# Fitting an antibody to a helical face of a DUF2007 protein

A glutamate at the end of a helix, offering both its carboxylate and its backbone for hydrogen bonds, is the landmark of this site. Around it lies a mostly helical surface where acidic side chains mingle with nonpolar patches. The target is a DUF2007 domain-containing protein from Acidaminobacter sp., and the binder is an antibody Fv. All structures and outcomes here are computed, and none has been measured.

Target sequence: MYKIPMNNPFEADLFASMLEAEGIPYTVVDHSSLVFDGLFQMTMGWGHVEVPEEFRDAAEVLRKNFDDYVKNRAESGV

Starting design: VH: EVQLVQSGAEVKKPGASVKVSCKASGYTFTDSTMHWVRQAPGQGLEWMGRINPISGKTNYAQKFQGRVTMTRDTSISTAYMELSRLRSDDTAVYYCARFTAGYWGQGTLVTVSS VL: QSVLTQPPSVSEAPRQRVTISCSGSSSIVRVGLVHWYQQLPGKAPKLLIYYIFLRPAGVSDRFSGSKSGTSASLAISGLQSEDEADYYCAAVDTITKADVFGGGTKLTVL

Folding the sequences together gives this model.
């Protein structure tokens, strides 16, 4: 499985929806149940999205769009 | 340069089938899902379905379920859309497209007339 | 009728700003998968805006997109005669997983 780190549940939900729209199979994995939840999430992140290796390049195309979305949303102040 | 080149215009009788091809070049064919969209004369765009090129998995608009088949051949970077049991209101320009990459084929006019 | 609703037409004078709306249910518009296409007469559609507000390379910054609730909007500033076209929104229904086009909006530059 190819892992794509996510910073929060909103980002994970959006990226998963982008994968779904392209018919790319995925699994969302979060770390919310781990001991020292806040500290662990700073070192491990909130979680990640996994895709099968054969979809790695297709998922990376969407990841570039996703990164642009996040960047432009932050710059707009929303 | 990215190109989506479609097969030529077709004239069909009611009850026949049509198969439109869409040959992709200038990108890795398996990086992007292929969509099919049609436009009847003087009308808006109508989404027909999509195919994932890696898995071959399809998702069709409910209106076309049971009449449309979308396939692909990754060895020649080509997607296909077949529409069966044609009616006169299937007369339209048929497009293949990569939605978020912004590349559309030139369109294929399919005319259904007796 | 249409799951995505657009006004059938809009018009505005040159150099002004126009907004085209695209309204749907929360299952369609809420998730941020709205795209906008321009179709000049006799041409294939062209991507203007994807994922609500991203612009592809080569698309003027006169085109912008936004979303509020279950409504997305395309804004065109500094209107030019070359902007006369049909404009379509597209979105994915997160329940049915189907893509949907709006009915289209004809823009006239007065």
């Amino acid at each position: 499985m190819y892992k794509i780190p996510m910073n929060n549940p909103f980002e994970a939900d959006l990226f998963a929806s982008m994968l779904e729209a392209e018919g790319i199979p995925y699994t969302v994995v979060d770390h919310s149940s781990l001991v020292f939840d806040g500290l662990f999430q700073m070192t491990m992140g909130w979680g990640h999205v996994e895709v099968p290796e054969e979809f790695r390049d297709a998922a990376e195309v969407l990841r570039k769009n996703f990164d642009d979305y996040v960047k432009n949303r932050a710059e707009s102040g929303v | 340069e990215v190109q989506l080149v479609q097969s030529g215009a077709e004239v069909k009788k009611p009850g026949a089938s049509v198969k439109v091809s869409c040959k992709a070049s200038g990108y890795t064919f398996t990086d992007s899902t292929m969509h099919w969209v049609r436009q009847a004369p003087g009308q808006g765009l109508e989404w027909m379905g999509r195919i994932n090129p890696i898995s071959g998995k399809t998702n069709y608009a409910q209106k076309f379920q049971g009449r449309v088949t979308m396939t692909r051949d990754t060895s020649i970077s080509t997607a296909y859309m077949e529409l069966s049991r044609l009616r006169s209101d299937d007369t339209a320009v048929y497009y293949c497209a990569r939605f978020t990459a912004g590349y559309w084929g030139q369109g294929t006019l399919v005319t259904v007339s007796s | 009728q249409s799951v995505l609703t657009q006004p059938p037409s809009v018009s505005e004078a040159p150099r002004q700003r126009v907004t085209i709306s695209c309204s749907g249910s929360s299952s369609i518009v809420r998730v941020g998968l709205v795209h906008w296409y321009q179709q000049l007469p006799g041409k294939a559609p062209k991507l203007l805006i994807y994922y609500i507000f991203l612009r592809p390379a080569g698309v003027s910054d006169r085109f912008s997109g936004s979303k509020s609730g279950t409504s997305a909007s395309l804004a065109i500033s500094g209107l030019q005669s070359e902007d006369e076209a049909d404009y379509y929104c597209a979105a994915v229904d997160t329940i049915t997983k189907a893509d949907v086009f709006g009915g289209g909006t004809k823009l006239t530059v007065l």

The prefixes H: and L: mark the binder's heavy and light chains, and unprefixed residues belong to the target. Numbering runs sequentially along each chain and follows no antibody scheme. Each trial applies its swaps to the incumbent, the best design so far, and is judged against it.

## Trial 1: L:Leu33→Thr + L:Tyr51→Arg + L:Leu54→Glu

L:Leu33, in CDR-L1, rests on Ser17 and Met18. In CDR-L2, L:Tyr51 spans Met18 and Asn65, while L:Leu54 lies against Asp68, Tyr69 and Asn72.

The combination is predicted to be very harmful, and the starting design stays. The variant cannot be placed reliably on the target. Stripping nonpolar cover from Met18 and bringing a carboxylate near Asp68 are both plausible costs, but their shares cannot be separated.

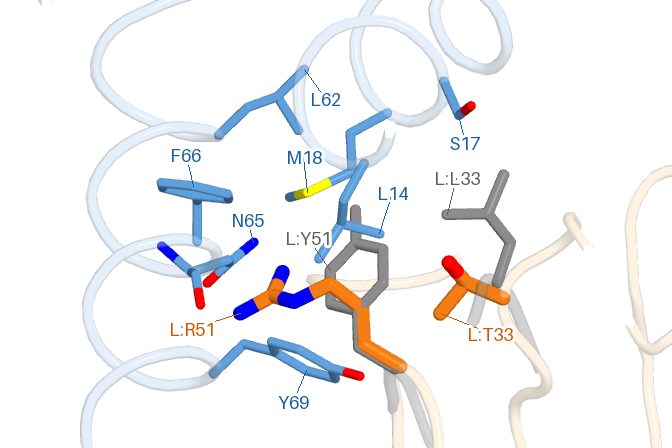
L:Tyr51→Arg and L:Leu33→Thr are overlaid on the incumbent's pose near Ser17, Met18 and Asn65, with old side chains gray, new ones orange and target residues blue. Each close-up shows one of several predicted models, with close polar atoms joined by dashes; the description keeps to bonds found in a majority of the models.

## Trial 2: H:Asp31→Tyr + H:Lys57→Asn + L:Phe53→Leu

H:Asp31, in CDR-H1, touches Val61 and sits near the similarly charged Asp57. H:Lys57, in CDR-H2, has no lasting target partner. L:Phe53, in CDR-L2, leans on Tyr69, Asn72 and Arg73.

This variant ranks higher and becomes the incumbent. H:Tyr31 lies against Asp57, L:Leu53 keeps the phenylalanine's partners, and H:Asn57 remains unengaged. Replacing repulsion between acids with packing is a likely benefit, though no swap is tested alone.

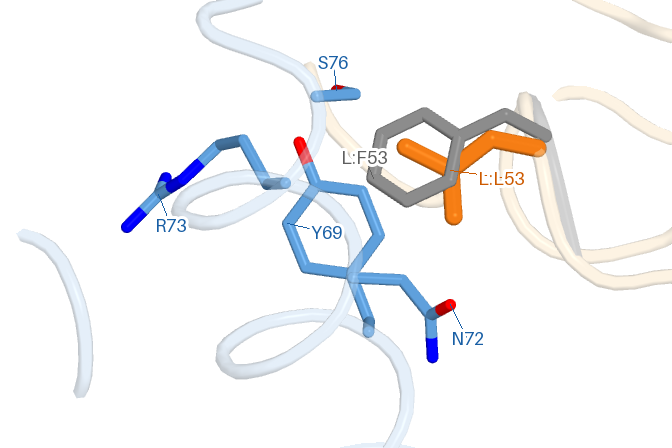
L:Phe53→Leu is shown beside Tyr69, Asn72, Arg73 and Ser76.

## Trial 3: L:Leu33→His + L:Lys97→Arg

L:Leu33 covers Ser17 and Met18, and L:Lys97, in CDR-L3, lies along Glu20.

The pair ranks far lower and is dropped. No dependable binding arrangement emerges. A polar, rigid imidazole may suit the methionine surface less well than leucine does, although the arginine could also contribute.

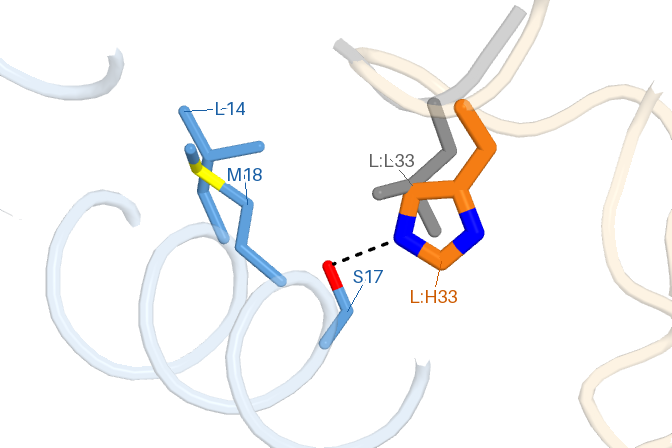
L:Leu33→His is shown with Leu14, Ser17 and Met18.

## Trial 4: L:Leu33→Asp + L:Tyr50→Leu + L:Leu54→Phe

The two original leucines meet separate helices, L:Leu33 at Ser17 and Met18, and L:Leu54 at Asp68, Tyr69 and Asn72. The framework residue L:Tyr50, which initially packed against Asn65, only grazes it in the incumbent.

These swaps are predicted to be strongly harmful, so the incumbent stands. The modelled complex is too uncertain to read contacts from. Aspartate pays heavily for shedding water against a nonpolar patch, which makes it one suspect among the three.

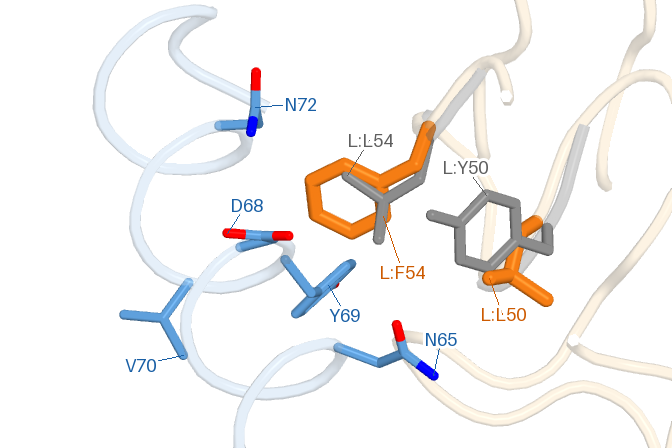
L:Leu54→Phe and L:Tyr50→Leu are overlaid on the incumbent's pose near Asn65, Asp68, Tyr69 and Asn72.

## Trial 5: L:Asp99→Trp

L:Asp99 sits in CDR-L3 and makes no consistent contact with the target.

The swap is predicted to be helpful and is carried forward. L:Trp99 reaches Ala21, while H:Arg50 loses its packing there and its hydrogen bonds to the backbone of Glu20 and Ala21. Alanine's small side chain leaves room for a broad ring to lie against the helix, and that gain apparently outweighs the lost bonds.

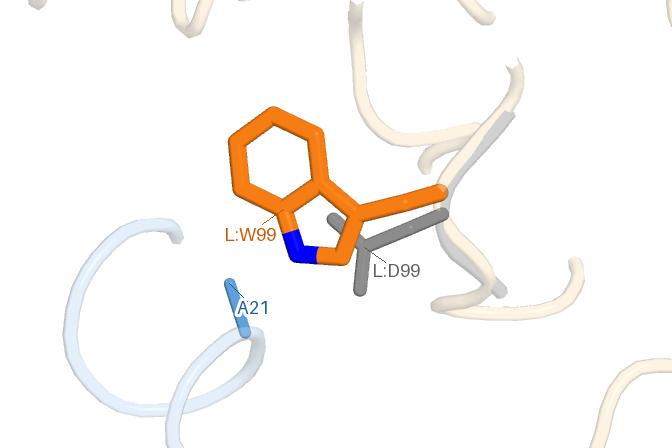
L:Asp99→Trp is shown next to Ala21.

## Trial 6: L:Ile52→Met + L:Lys97→Arg

L:Ile52, in CDR-L2, just brushes Tyr69, and L:Lys97 rests against Glu20.

The result ranks lower, and neither swap is kept. L:Met52 finds no stable partner, yet L:Arg97 adds a salt bridge to Glu20, L:Val92 packs against Ala21, and L:Trp99 hydrogen-bonds to that alanine's backbone. These contacts do not explain the drop, a reminder that a busier interface need not rank higher.

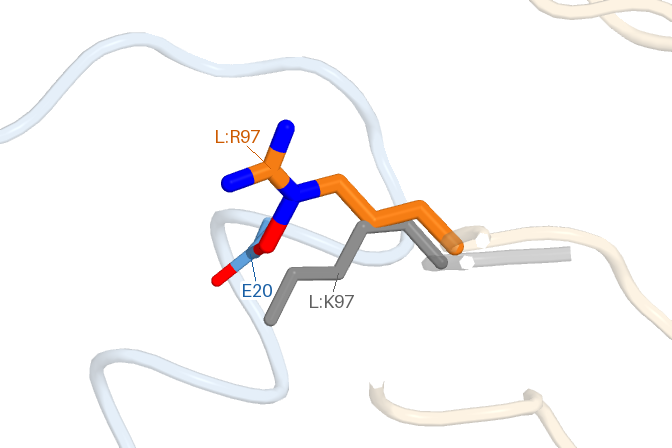
L:Lys97→Arg is shown next to Glu20.

## Trial 7: L:Tyr50→Arg + L:Leu53→Pro

L:Tyr50 skims Asn65, while L:Leu53 sits against Tyr69, Asn72 and Arg73.

Together the swaps are predicted to be very harmful and are discarded. The binder no longer settles into a trustworthy position. Proline restricts the backbone and may distort CDR-L2, and a new charge in the adjoining framework could also disturb the loop.

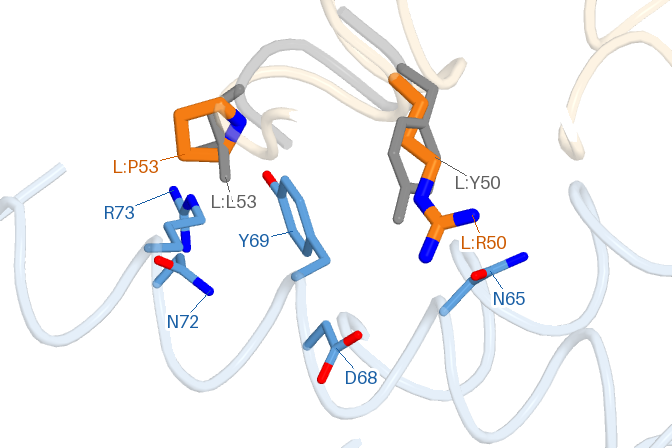
L:Leu53→Pro and L:Tyr50→Arg are overlaid on the incumbent's pose near Asn65, Tyr69, Asn72 and Arg73.

## Trial 8: L:Leu53→Tyr

The leucine facing Tyr69, Asn72 and Arg73 now changes alone.

Tyrosine ranks lower, so leucine stays. L:Tyr53 still meets Tyr69 and Arg73 but loses Asn72. A compact, branched side chain may follow this surface better than a long, flat one. The starting phenylalanine did reach Asn72, so the ring alone does not account for the lost contact.

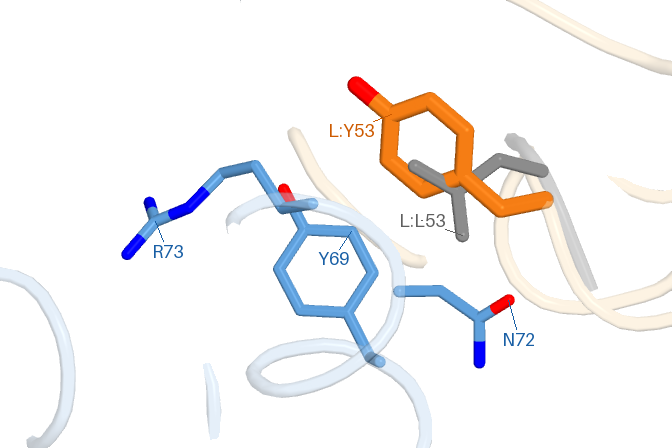
L:Leu53→Tyr is shown with Tyr69, Asn72 and Arg73.

## Trial 9: L:Trp99→Phe

L:Trp99 lies over Ala21, and the swap substitutes a smaller aromatic ring.

The variant ranks far lower, and tryptophan is retained. No reliable pose is found. Indole's breadth or its NH group may matter, since aromatic character alone is not enough. Why phenylalanine unsettles a pose that tolerated aspartate remains unexplained.

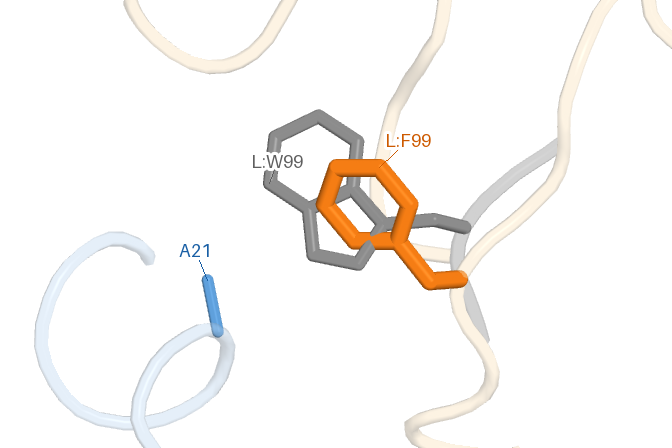
L:Trp99→Phe is shown beside Ala21.

## Trial 10: L:Leu54→Met

L:Leu54 nestles among Asp68, Tyr69 and Asn72. Methionine is similarly sized and nonpolar, but unbranched.

This swap is predicted to be strongly harmful and is not kept. L:Met54 touches the same residues, so the contacts offer no explanation. Leucine's branched shape may fit more snugly, or the flexible methionine may cost more to hold still.

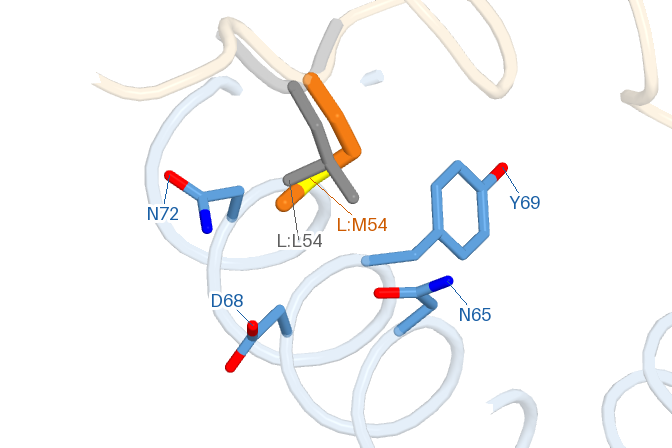
L:Leu54→Met is shown among Asn65, Asp68, Tyr69 and Asn72.

## Trial 11: H:Arg50→Tyr

In the incumbent, H:Arg50 of CDR-H2 makes only glancing contact with Glu20, Ala21, Glu22 and Gly23.

With tyrosine the design ranks far lower, so arginine remains. H:Tyr50 presses on Gly23, and L:Lys97 gains a salt bridge to Glu20. Arginine's positive charge may complement this acidic stretch even without close contact, something a neutral ring cannot do.

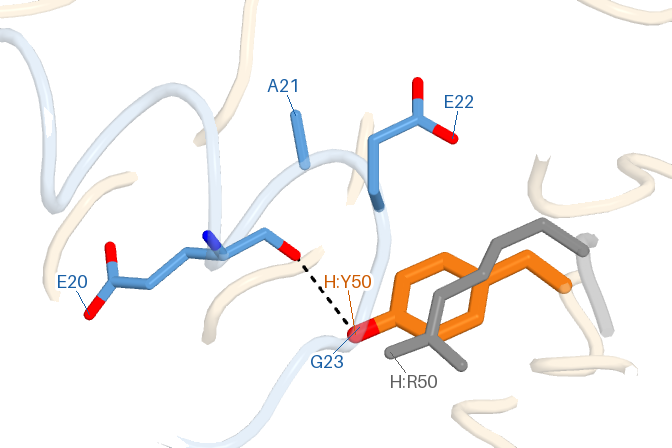
H:Arg50→Tyr is shown with Glu20, Ala21, Glu22 and Gly23.

## Trial 12: L:Leu54→Asn

An amide of similar outline replaces the leucine lying against Asp68, Tyr69 and Asn72.

The change is predicted to be very harmful, and the incumbent holds. L:Asn54 hydrogen-bonds to Asn72 and to the backbone of Asn65 and Tyr69, while still touching Asp68 and Tyr69. Elsewhere, H:Thr33 loses its backbone hydrogen bond to Glu22. The new bonds probably just replace bonds to water and fail to repay leucine's packing. Taken with methionine, this suggests that both shape and nonpolar character matter.

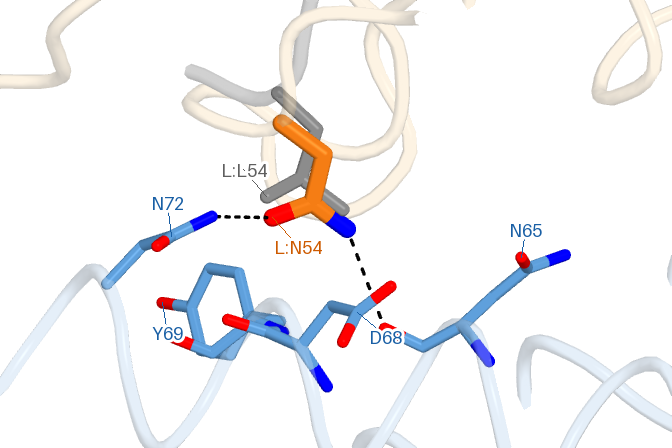
L:Leu54→Asn is shown among Asn65, Asp68, Tyr69 and Asn72.

## Trial 13: H:Ile54→Tyr + L:Leu54→Ser

H:Ile54, in CDR-H2, rests on the target's Glu54 and Phe55. On the other chain, L:Leu54 contacts Asp68, Tyr69 and Asn72.

This pair ranks far lower and is set aside, with no credible docked structure. Given the single swaps at L:Leu54, a small polar serine there could be enough to cause the fall. The effect of H:Tyr54 stays unknown.

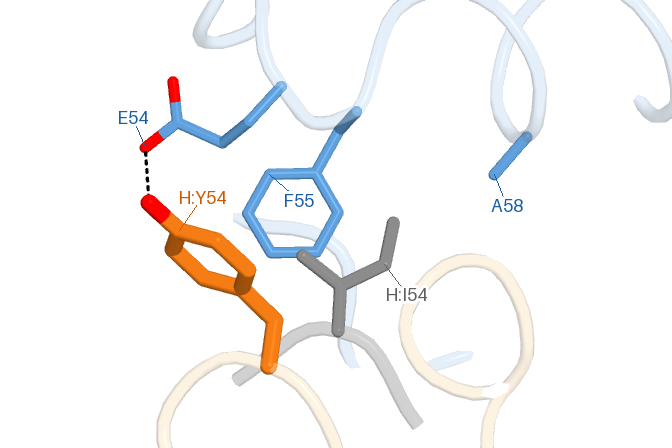
H:Ile54→Tyr is shown with the target's Glu54, Phe55 and Ala58.

## Trial 14: H:Asn52→Phe + L:Leu53→Phe

H:Asn52, in CDR-H2, hydrogen-bonds to the backbone of Glu22. L:Leu53, against Tyr69, Asn72 and Arg73, returns to its starting identity.

The swaps are predicted to be strongly harmful, and both are dropped. H:Phe52 trades the hydrogen bond for packing against Phe55 and Ala58, while L:Phe53 keeps leucine's partners. At Ala21, L:Val92 gains packing and L:Trp99 a hydrogen bond to the backbone. Losing the bond to Glu22 is a likely cost, though the reversion may add to it.

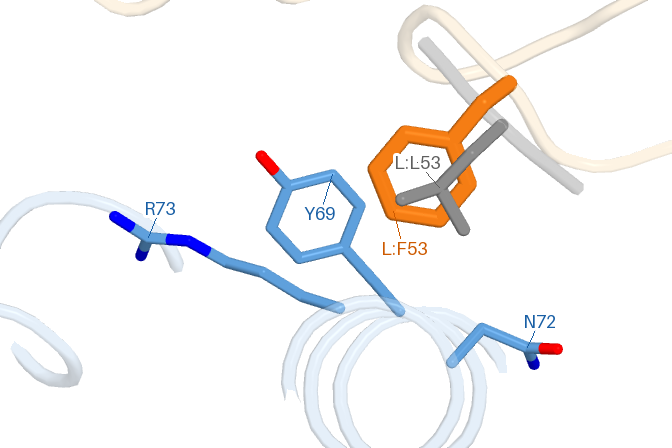
L:Leu53→Phe is shown with Tyr69, Asn72 and Arg73.

## Trial 15: H:Thr33→Ser + H:Ser55→Asp

H:Thr33, in CDR-H1, packs against Glu22, the landmark glutamate, and hydrogen-bonds to both its side chain and its backbone. H:Ser55, in CDR-H2, scarcely reaches Phe55.

The variant ranks higher and takes over as incumbent. H:Ser33 gives up threonine's side-chain bond to the carboxylate but keeps the other contacts, and H:His35 now hydrogen-bonds to Glu22. H:Asn52 and H:Asn57 gain bonds to the backbone of Gly23, and H:Asp55 lies against Phe55. Removing a methyl group may let the heavy-chain loops seat more closely, but the credit belongs to the pair.

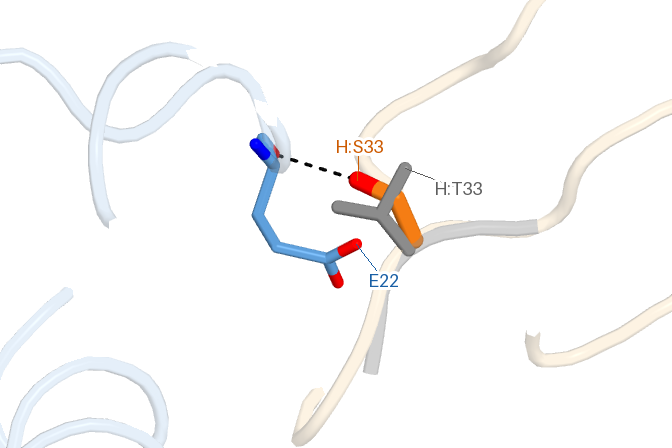
H:Thr33→Ser is shown beside Glu22.

## Trial 16: H:Ser33→Asn

H:Ser33 lies against Glu22, bonds to that residue's backbone, and uses its own backbone to hold the carboxylate.

Asparagine ranks far lower, leaving serine in place. H:Asn33 gains a side-chain bond to Glu22 but loses the one from its own backbone. H:His35 and H:Arg50 let go of Glu22, and H:Asn57 releases Gly23, although L:Val92 gains contact with Ala21. The amide reaches farther than serine or threonine and probably crowds the surrounding network.

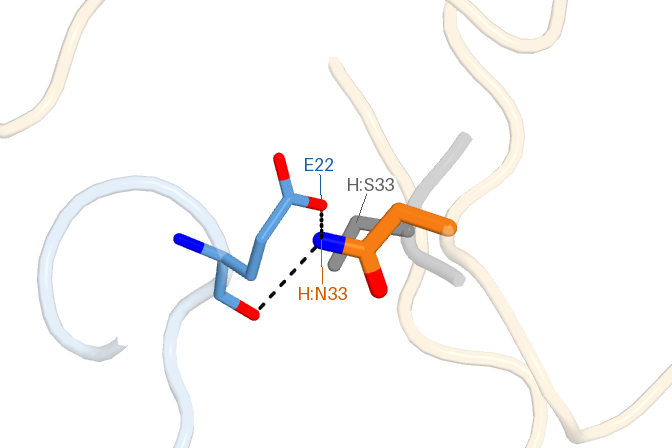
H:Ser33→Asn is shown beside Glu22.

## The resulting design

The best design overall comes from trial 15 and ranks far higher than the start, with a confidently predicted interface. It carries H:Asp31→Tyr + H:Thr33→Ser + H:Ser55→Asp + H:Lys57→Asn + L:Phe53→Leu + L:Asp99→Trp.

Final sequence: VH: EVQLVQSGAEVKKPGASVKVSCKASGYTFTYSSMHWVRQAPGQGLEWMGRINPIDGNTNYAQKFQGRVTMTRDTSISTAYMELSRLRSDDTAVYYCARFTAGYWGQGTLVTVSS VL: QSVLTQPPSVSEAPRQRVTISCSGSSSIVRVGLVHWYQQLPGKAPKLLIYYILLRPAGVSDRFSGSKSGTSASLAISGLQSEDEADYYCAAVDTITKAWVFGGGTKLTVL

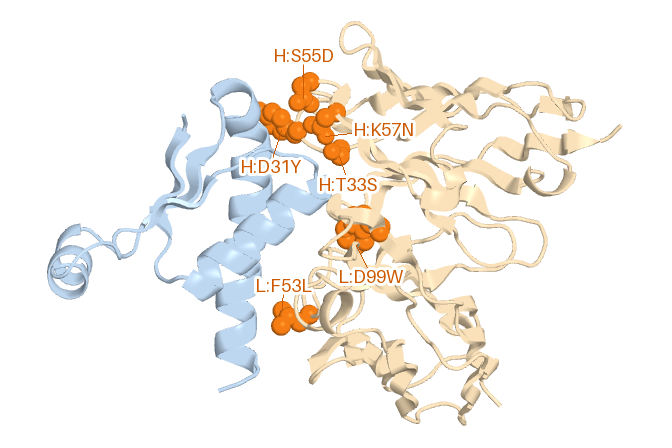
The whole final complex is shown with the target pale blue, the binder pale orange and the side chains that differ from the start as orange spheres.

## What this target wants from a binder

Around Glu22 and Gly23, the predictions favor a close polar network: a small H:Ser33, hydrogen bonds from H:His35, H:Asn52 and H:Asn57, and a positive H:Arg50. Nearby, H:Ile54 and H:Asp55 cover Phe55, and the favored design faces Asp57 with a neutral H:Tyr31 instead of an acid.

From the light chain, they favor nonpolar side chains of particular shapes. Single swaps support a broad L:Trp99 over Ala21 and branched leucines, L:Leu53 and especially L:Leu54, against Tyr69 and Asn72. L:Leu33 and L:Tyr51 over Met18, and L:Lys97 paired with Glu20, also look worth keeping, though they change only in combinations.

The predictions argue against asparagine in place of H:Ser33, tyrosine in place of H:Arg50 or L:Leu53, phenylalanine in place of L:Trp99, and even similar-sized substitutes for L:Leu54. More tentatively, they disfavor polar replacements for L:Leu33, proline in CDR-L2 and a ring replacing H:Asn52. On this surface, an added hydrogen bond or salt bridge is not expected to make up for disturbing a side chain that already fits.